Mutations in a minibinder against a DUF4402 domain-containing protein

A phenylalanine near the amino terminus of the target, a DUF4402 domain-containing protein, marked a site built mostly of loops that mixed hydrophobic and acidic side chains. All structures and binding effects below came from computation, not measurement.

Target sequence: MIFDRLLTVSSAQAVTASAVSTDVIDLSKAIDIGEGEDLYMHFSVDTAVTAAGAATVEFQVIGSTAAAMSSPVVLGSSGPIAKTALVAGAQIAVRINPSIGSLGLRYLSANYSVATGPLTAGAFTAGIVHDIQDGKKSYASGYSVL

Starting binder, 78 residues: SYHRLIYLMLLRFLQKYAPEISRRILRDLRRYLRRYLGSRYARRVVRTFKRAVRYYRKGDEDRAYRYMRRARRIIRRA

A model of the two together, with the target as the first chain:
């Protein structure tokens, strides 16, 4: 259904070096969302990550006052993840800092920070999801790796 | 609750697809939202969203986003 994909910001996005998601969500000035349920940026690996070096990828949610995502504020992060964990089908969930509205950040996106790259392969799908946790999957820093 | 997710979804729908939103698509949207908001609130949200779409198409983003905020308030009460 078209509605289920509206919050997708990357669809099998190939990444070789650090890059912002291909799409950016405009929260408009109406996004004083207050408190509420946790929202997560969910990442999945469509193409396993390969690189000549000991590459890591850090999966981030970023906010900015500019549509170009300049001067970004990190709203959540996986921390750096070694390429060896980023096999096809791996999933990472990053909690989105609820303070985005109070920080005046109109634009929201995913970001892929590559260290010790470039990647020779790697593609990711990302989108906003509702918090779908059971009691045994609580995450101390608001993110997870499979 | 799903209210923030639904609001973000509607914002994206407006911004990316406003020219393509037909009566059929609004009916499909109401059916989709009914699962989360119930029939009464889904109907009210779609009616309000339709007004936002109309002003967005005219280039009146200020009024379009005012109707989006109204839709958000309805969602939050569901």
């Amino acid at each position: 259904m078209i509605f289920d994909r509206l919050l997708t910001v990357s669809s099998a996005q190939a990444v070789t070096a650090s890059a912002v998601s291909t799409d950016v969500i405009d929260l408009s000035k109406a996004i004083d969302i207050g408190e509420g349920e946790d929202l997560y940026m969910h990442f999945s690996v469509d193409t396993a990550v390969t690189a000549a070096g000991a590459a890591t990828v850090e999966f981030q949610v970023i906010g900015s006052t500019a549509a170009a995502m300049s001067s970004p504020v990190v709203l959540g992060s996986s921390g750096p993840i070694a390429k060896t964990a980023l096999v096809a089908g791996a999933q990472i969930a990053v909690r989105i800092n609820p303070s985005i509205g109070s920080l005046g950040l109109r634009y929201l996106s995913a970001n892929y920070s590559v260290a010790t790259g470039p990647l020779t392969a790697g593609a990711f799908t990302a989108g906003i999801v509702h918090d779908i946790q059971d009691g045994k999957k609580s995450y101390a820093s608001g993110y997870s790796v499979l | 609750s799903y209210h923030r997710l639904i609001y973000l979804m509607l914002l994206r729908f407006l911004q990316k697809y406003a020219p393509e939103i037909s009566r059929r698509i609004l009916r499909d949207l109401r059916r989709y939202l009914r699962r989360y908001l119930g029939s009464r609130y889904a109907r009210r949200v779609v009616r309000t969203f339709k007004r936002a779409v109309r002003y967005y198409r005219k280039g009146d983003e200020d009024r379009a986003y005012r109707y989006m905020r109204r839709a958000r308030r309805i969602i939050r009460r569901a």

Residues belong to the binder unless labelled as the target's.

1. His3Lys and Arg12His came first. His3 had no steady contact, while Arg12 formed a salt bridge with target Asp23 and hydrogen bonds to the backbone of target Leu6 and Val24. The mutant was predicted to bind far worse than the start. Of those bonds, His12 kept only the one to Leu6, probably lacking arginine's reach and charge.

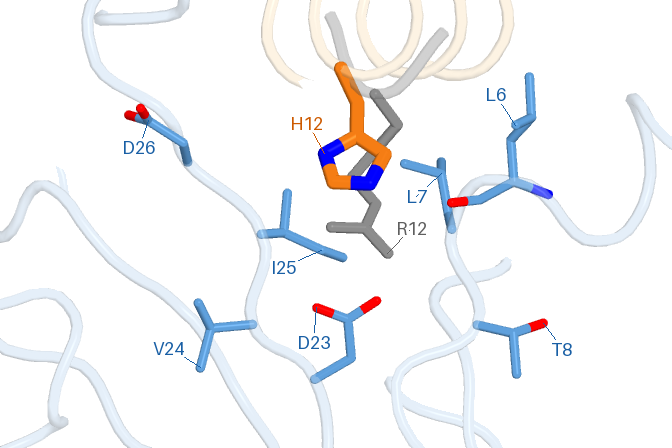
Arg12His near target Leu6, Asp23 and Val24, with the old side chain gray, the new one orange and target residues blue. The close-ups each come from a single predicted structure, whose polar contacts are dashed; the text follows the consensus of the predictions, so the two can differ.

2. Tyr2Thr and Leu29Ser replaced side chains resting on target His130 and Phe3, respectively. Together they were predicted to destabilize the complex. Thr2 only grazed the histidine and Ser29 made no lasting contact, suggesting that the smaller, polar residues buried too little surface.

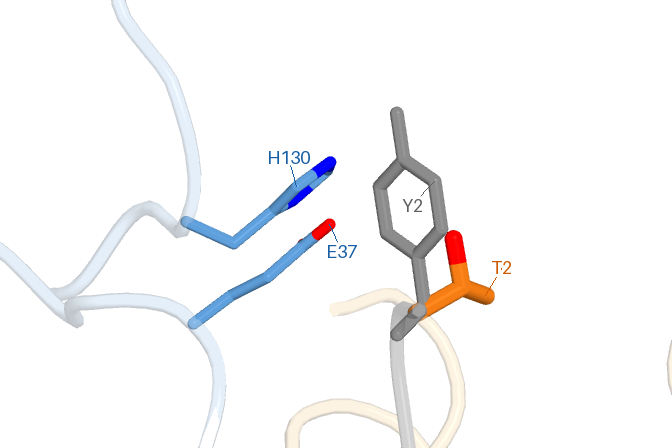
Tyr2Thr beside target Glu37 and His130.

3. Arg4Leu and Met9Phe altered an arginine lying along target Ile33, Gly36 and Glu37 and a methionine against target Phe3 and Leu6. Predicted binding hardly changed, and neither was kept. Leu4 met target Ile33 and Leu39 while Phe9 retained methionine's partners, so hydrophobic substitutes seemed tolerable.

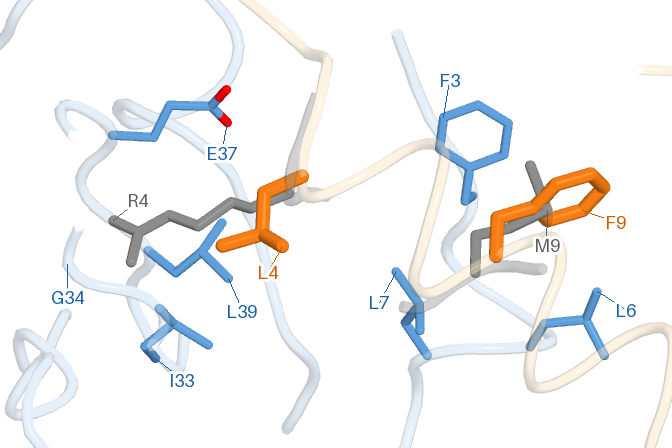
Arg4Leu and Met9Phe among target Phe3, Leu6, Ile33 and Leu39.

4. Glu20Lys reversed a charge that had no steady target partner. It was predicted to leave binding about the same and was dropped. The lysine also stayed out of contact, which probably explained the indifference.

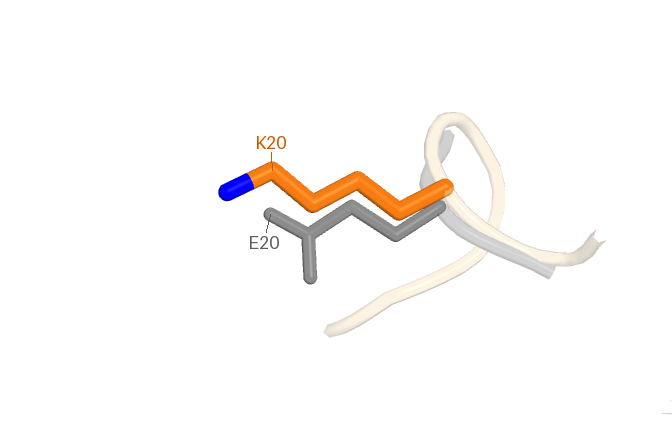
Glu20Lys, with no target residue near enough to draw.

5. Ile25Phe enlarged a helix 2 residue that just brushed target Phe3. This was predicted to diminish binding. The new ring settled against Phe3, but binder Asp28 lost that contact, perhaps through crowding.

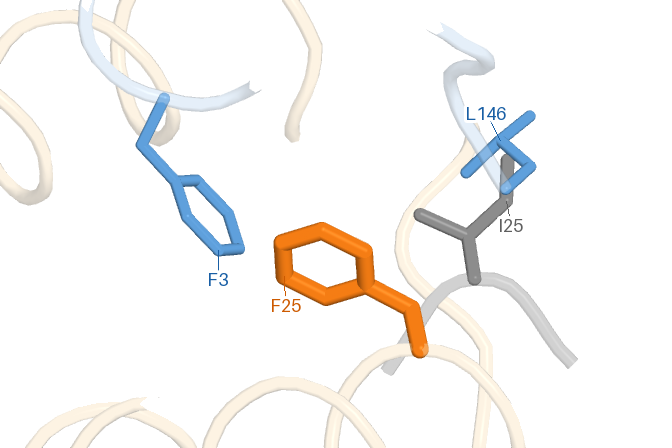
Ile25Phe near target Phe3 and Leu146.

6. His3Asn changed a residue without steady contacts, and Phe13Met one touching target Phe3 and Leu6. The pair was predicted to boost binding and was carried forward. Asn3 stayed free, while Met13 added target Met1, as did binder Tyr17 and Ile25. A flexible chain may have fitted this hydrophobic patch better, though neither mutation was tested alone.

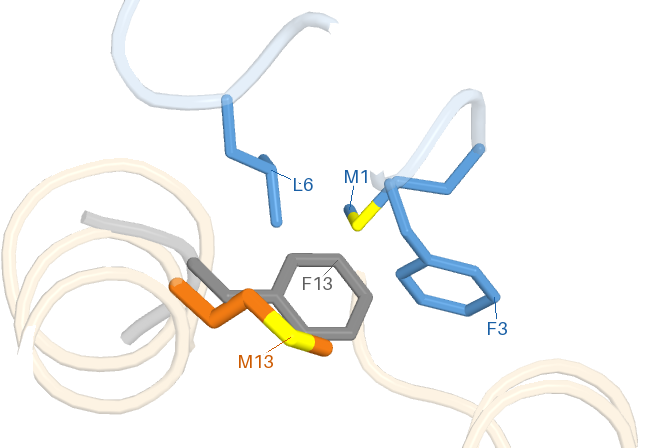
Phe13Met with target Met1, Phe3 and Leu6.

7. In the Ile25Met and Tyr32Arg mutant, the isoleucine had touched target Met1, and the tyrosine had covered target Phe3 and hydrogen-bonded to target Asp4. It was predicted to bind worse than the best design so far. Arg32 kept only Phe3, and positions 13, 17 and 25 all lost Met1. Either loss could have mattered.

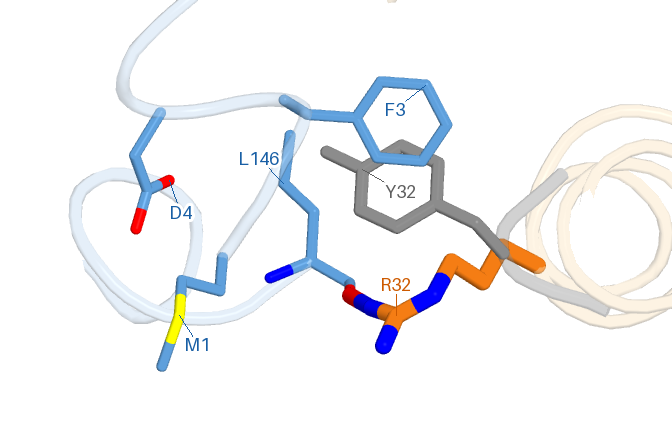
Tyr32Arg beside target Met1, Phe3 and Asp4.

8. Leu11Val and Met13Gln replaced residues nestled against target Leu27 and target Met1, Phe3 and Leu6, respectively. They were predicted to destabilize the complex severely. The binder shifted, Val11 lost contact and Gln13 kept only Leu6. Shorter or more polar side chains probably suited these hydrophobic partners poorly.

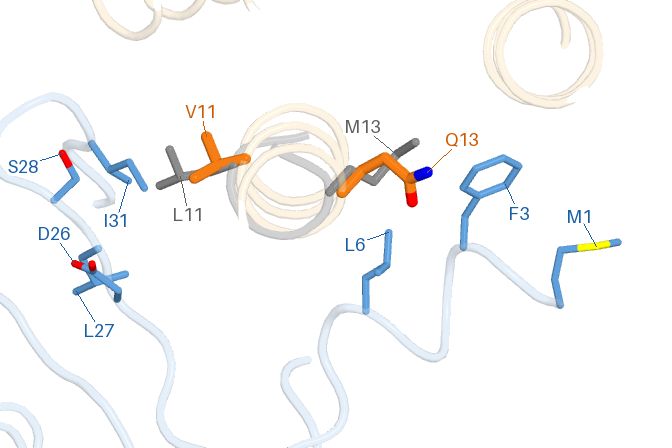
Leu11Val and Met13Gln with target Met1, Phe3, Leu6 and Leu27.

9. Leu5Val trimmed a side chain lying among target Leu7, Leu39, Ile128 and Val129, while Arg66Lys changed one without steady contacts. Predicted to bind better, this mutant became the best design so far. Val5 touched target His130, Lys66 remained free, and the backbone of positions 3 to 5 hydrogen-bonded to target Glu37. The start of helix 1 may have seated better, although the mutations were not separated.

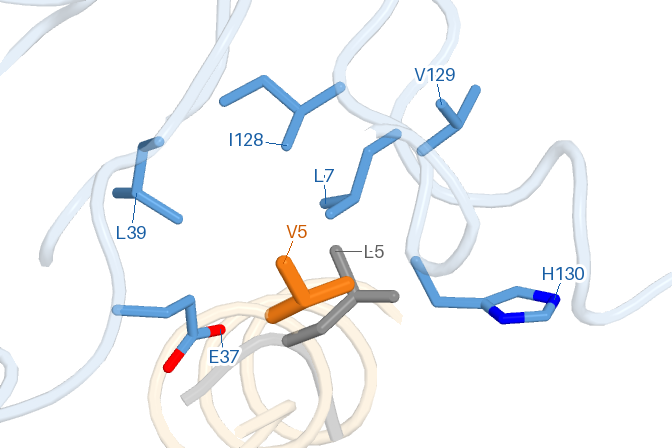
Leu5Val among target Leu7, Glu37, Ile128 and His130.

10. Leu8Tyr exchanged a leucine touching target Leu7 and Ile33. The mutation was predicted to diminish binding. Tyr8 added target Leu27 and a hydrogen bond to the Ile33 backbone, but Asn3 and Arg4 lost bonds to target Glu37 and Gly34, respectively. The larger ring may have displaced the helix's first turn.

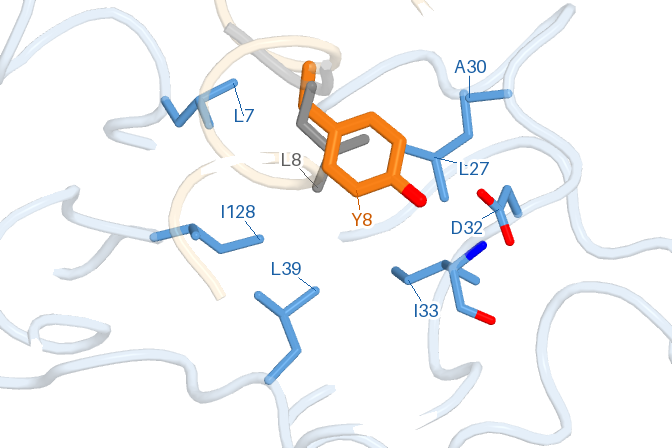
Leu8Tyr near target Leu7, Leu27 and Ile33.

11. Met9Ile accompanied Tyr32Trp. Met9 had touched target Phe3, Leu6 and Leu7, and Tyr32 had hydrogen-bonded to target Asp4 and His130. Worse binding was predicted. Ile9 lost Leu6, and Trp32 lay on Phe3 with neither hydrogen bond, hinting again at a role for the tyrosine hydroxyl.

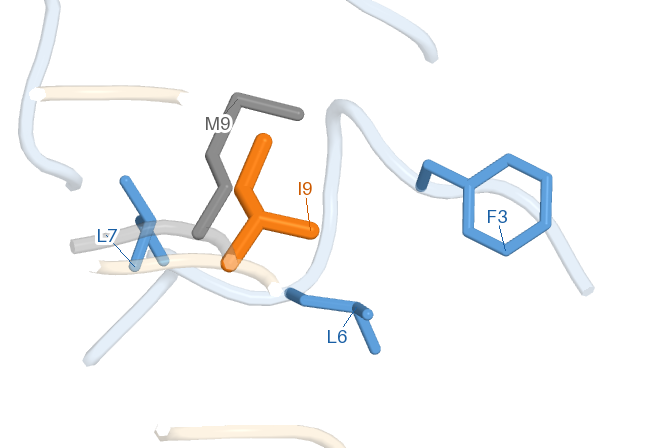
Met9Ile with target Phe3, Leu6 and Leu7.

12. Tyr36Asn and Arg72Leu replaced a hydrogen-bond partner of target His130 and a salt-bridge partner of target Asp32. The complex was predicted to be about as stable, and the pair was not retained. Asn36 still touched His130, while Leu72 only skimmed the target. The contacts did not explain why the lost bonds cost so little.

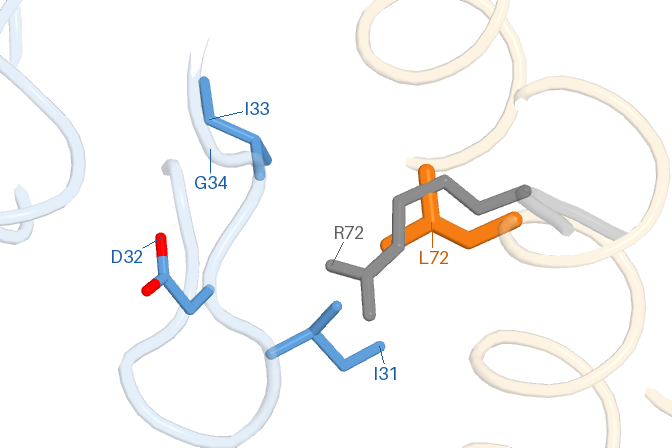
Arg72Leu beside target Ile31 and Asp32.

13. Arg4Ile and Met13Leu changed an arginine bonded to the backbone of target Gly34 and Glu37 and the methionine on target Met1, Phe3 and Leu6. Predicted binding stayed level, and neither was adopted. Ile4 lay against target Ile33 and Glu37, and Leu13 kept Met1 and Leu6, so nonpolar packing may have compensated.

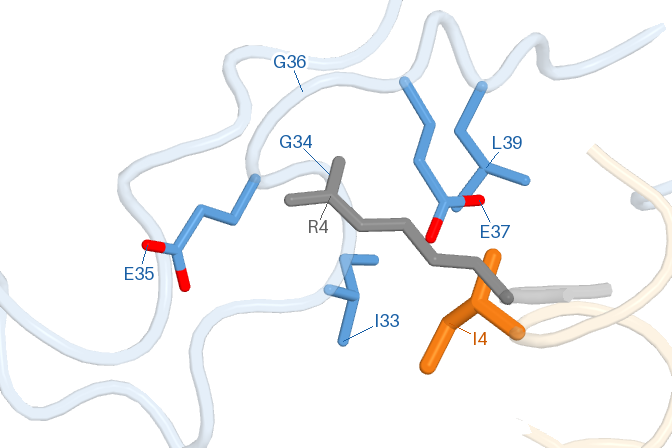
Arg4Ile near target Ile33, Gly34 and Glu37.

14. Tyr36Arg and Glu61Lys altered the tyrosine on target His130 and a glutamate paired with target Lys29. They were predicted to diminish binding sharply. Neither new residue held a contact, and bonds at the start of helix 1 disappeared. Repulsion between binder Lys61 and target Lys29 may have contributed.

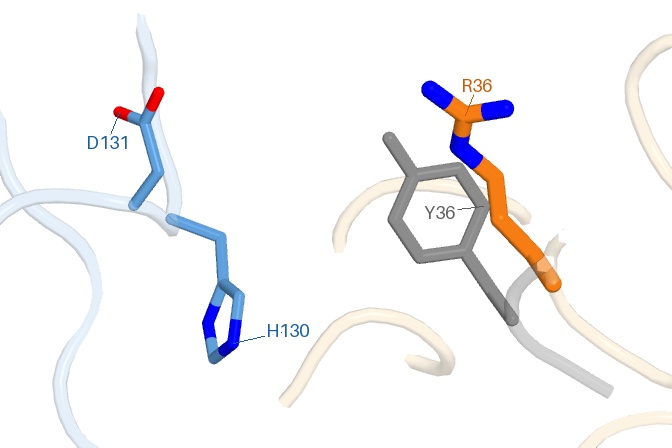
Tyr36Arg beside target His130 and Asp131.

15. Val5Phe enlarged the valine that touched target His130 and bonded through its backbone to target Glu37. It was predicted to stabilize the complex and was kept. Phe5 preserved both contacts and added target Asp4, Leu7, Ile128 and Val129, apparently filling the pocket without sacrificing the backbone bond.

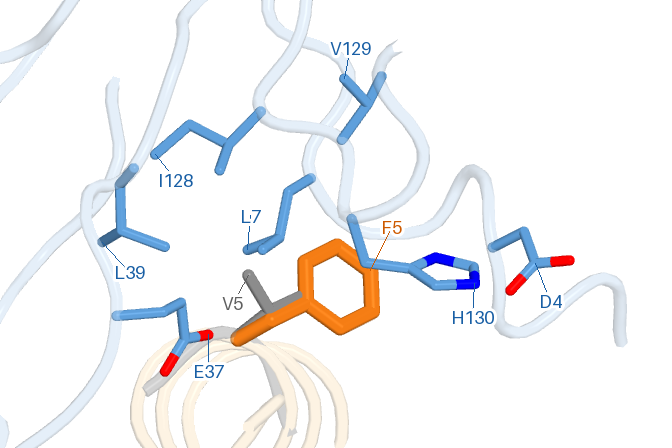
Val5Phe among target Asp4, Leu7, Ile128, Val129 and His130.

16. Phe5Leu removed that ring from its pocket, and Leu11Arg replaced the leucine on target Leu27. The mutant was predicted to bind far worse than the best design so far. Leu5 lost target Asp4, Glu37 and Val129, while Arg11 bonded to the Leu27 backbone and touched target Ser28. Poorer anchoring at position 5 or charge beside a hydrophobic residue could have been responsible.

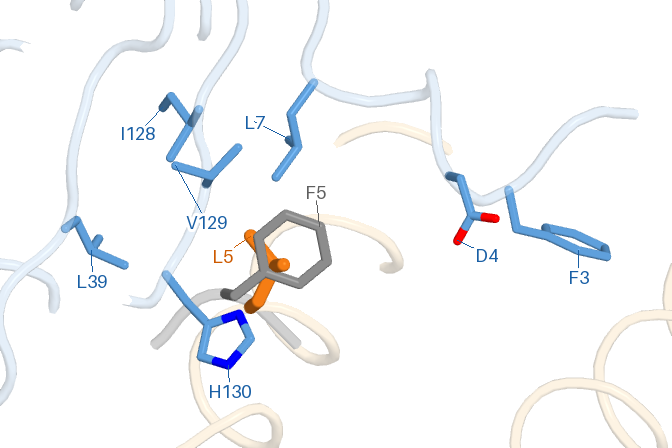
Phe5Leu with target Leu7, Glu37, Ile128 and His130.

17. Gln15Lys and Lys16His changed a glutamine bonded to the backbone of target Asp26 and a lysine paired with target Asp23. The combination was predicted to destabilize the complex. Lys15 formed a salt bridge with Asp26 but approached target Arg106, and His16 traded Asp23 for the Asp26 backbone. Repulsion and the lost pairing plausibly outweighed the gains.

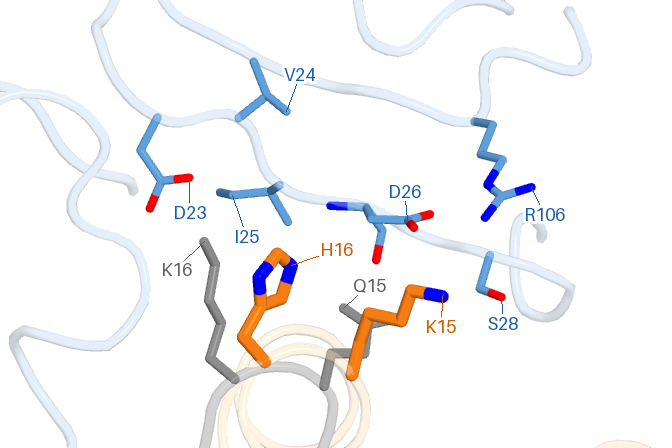
Gln15Lys and Lys16His near target Asp23, Asp26 and Arg106.

The best design overall was mutant 15, which carried His3Asn, Leu5Phe (by way of valine), Phe13Met and Arg66Lys. It was predicted to bind far better than the start, with a confidently modelled interface.

Final sequence: SYNRFIYLMLLRMLQKYAPEISRRILRDLRRYLRRYLGSRYARRVVRTFKRAVRYYRKGDEDRAYKYMRRARRIIRRA

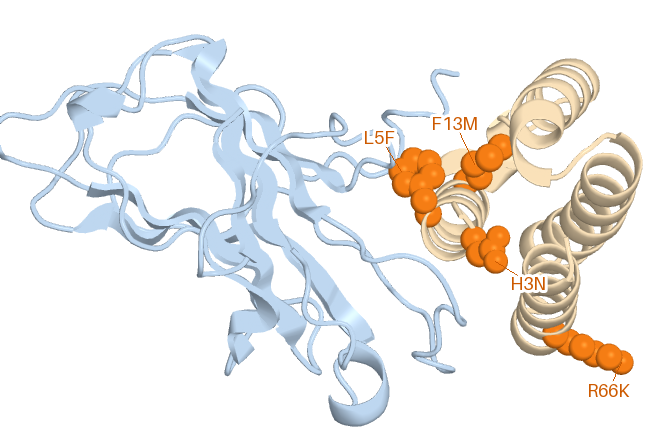
The final complex, with the target pale blue, the binder pale orange and side chains differing from the start as orange spheres.

The predictions favored an interface carried by helix 1. This meant phenylalanine at position 5 against target Leu7, Ile128 and His130, backbone hydrogen bonds to target Glu37, and leucines at 8 and 11. Methionine or leucine suited position 13 beside target Met1 and Leu6, while Arg12 and Lys16 supplied positive charge to target Asp23. On helix 2, the favored residues were Ile25, Leu29 and Tyr32, around target Met1, Phe3 and Asp4. Positions 4, 20 and 72 tolerated the substitutions tried.

The predictions disfavored tyrosine at 8 and phenylalanine at 25, despite their added contacts. Less certainly, because the mutations came in pairs, they also argued against polar residues at 11, 13 and 29, histidine at 12 or 16, and positive charge near target Lys29 or Arg106.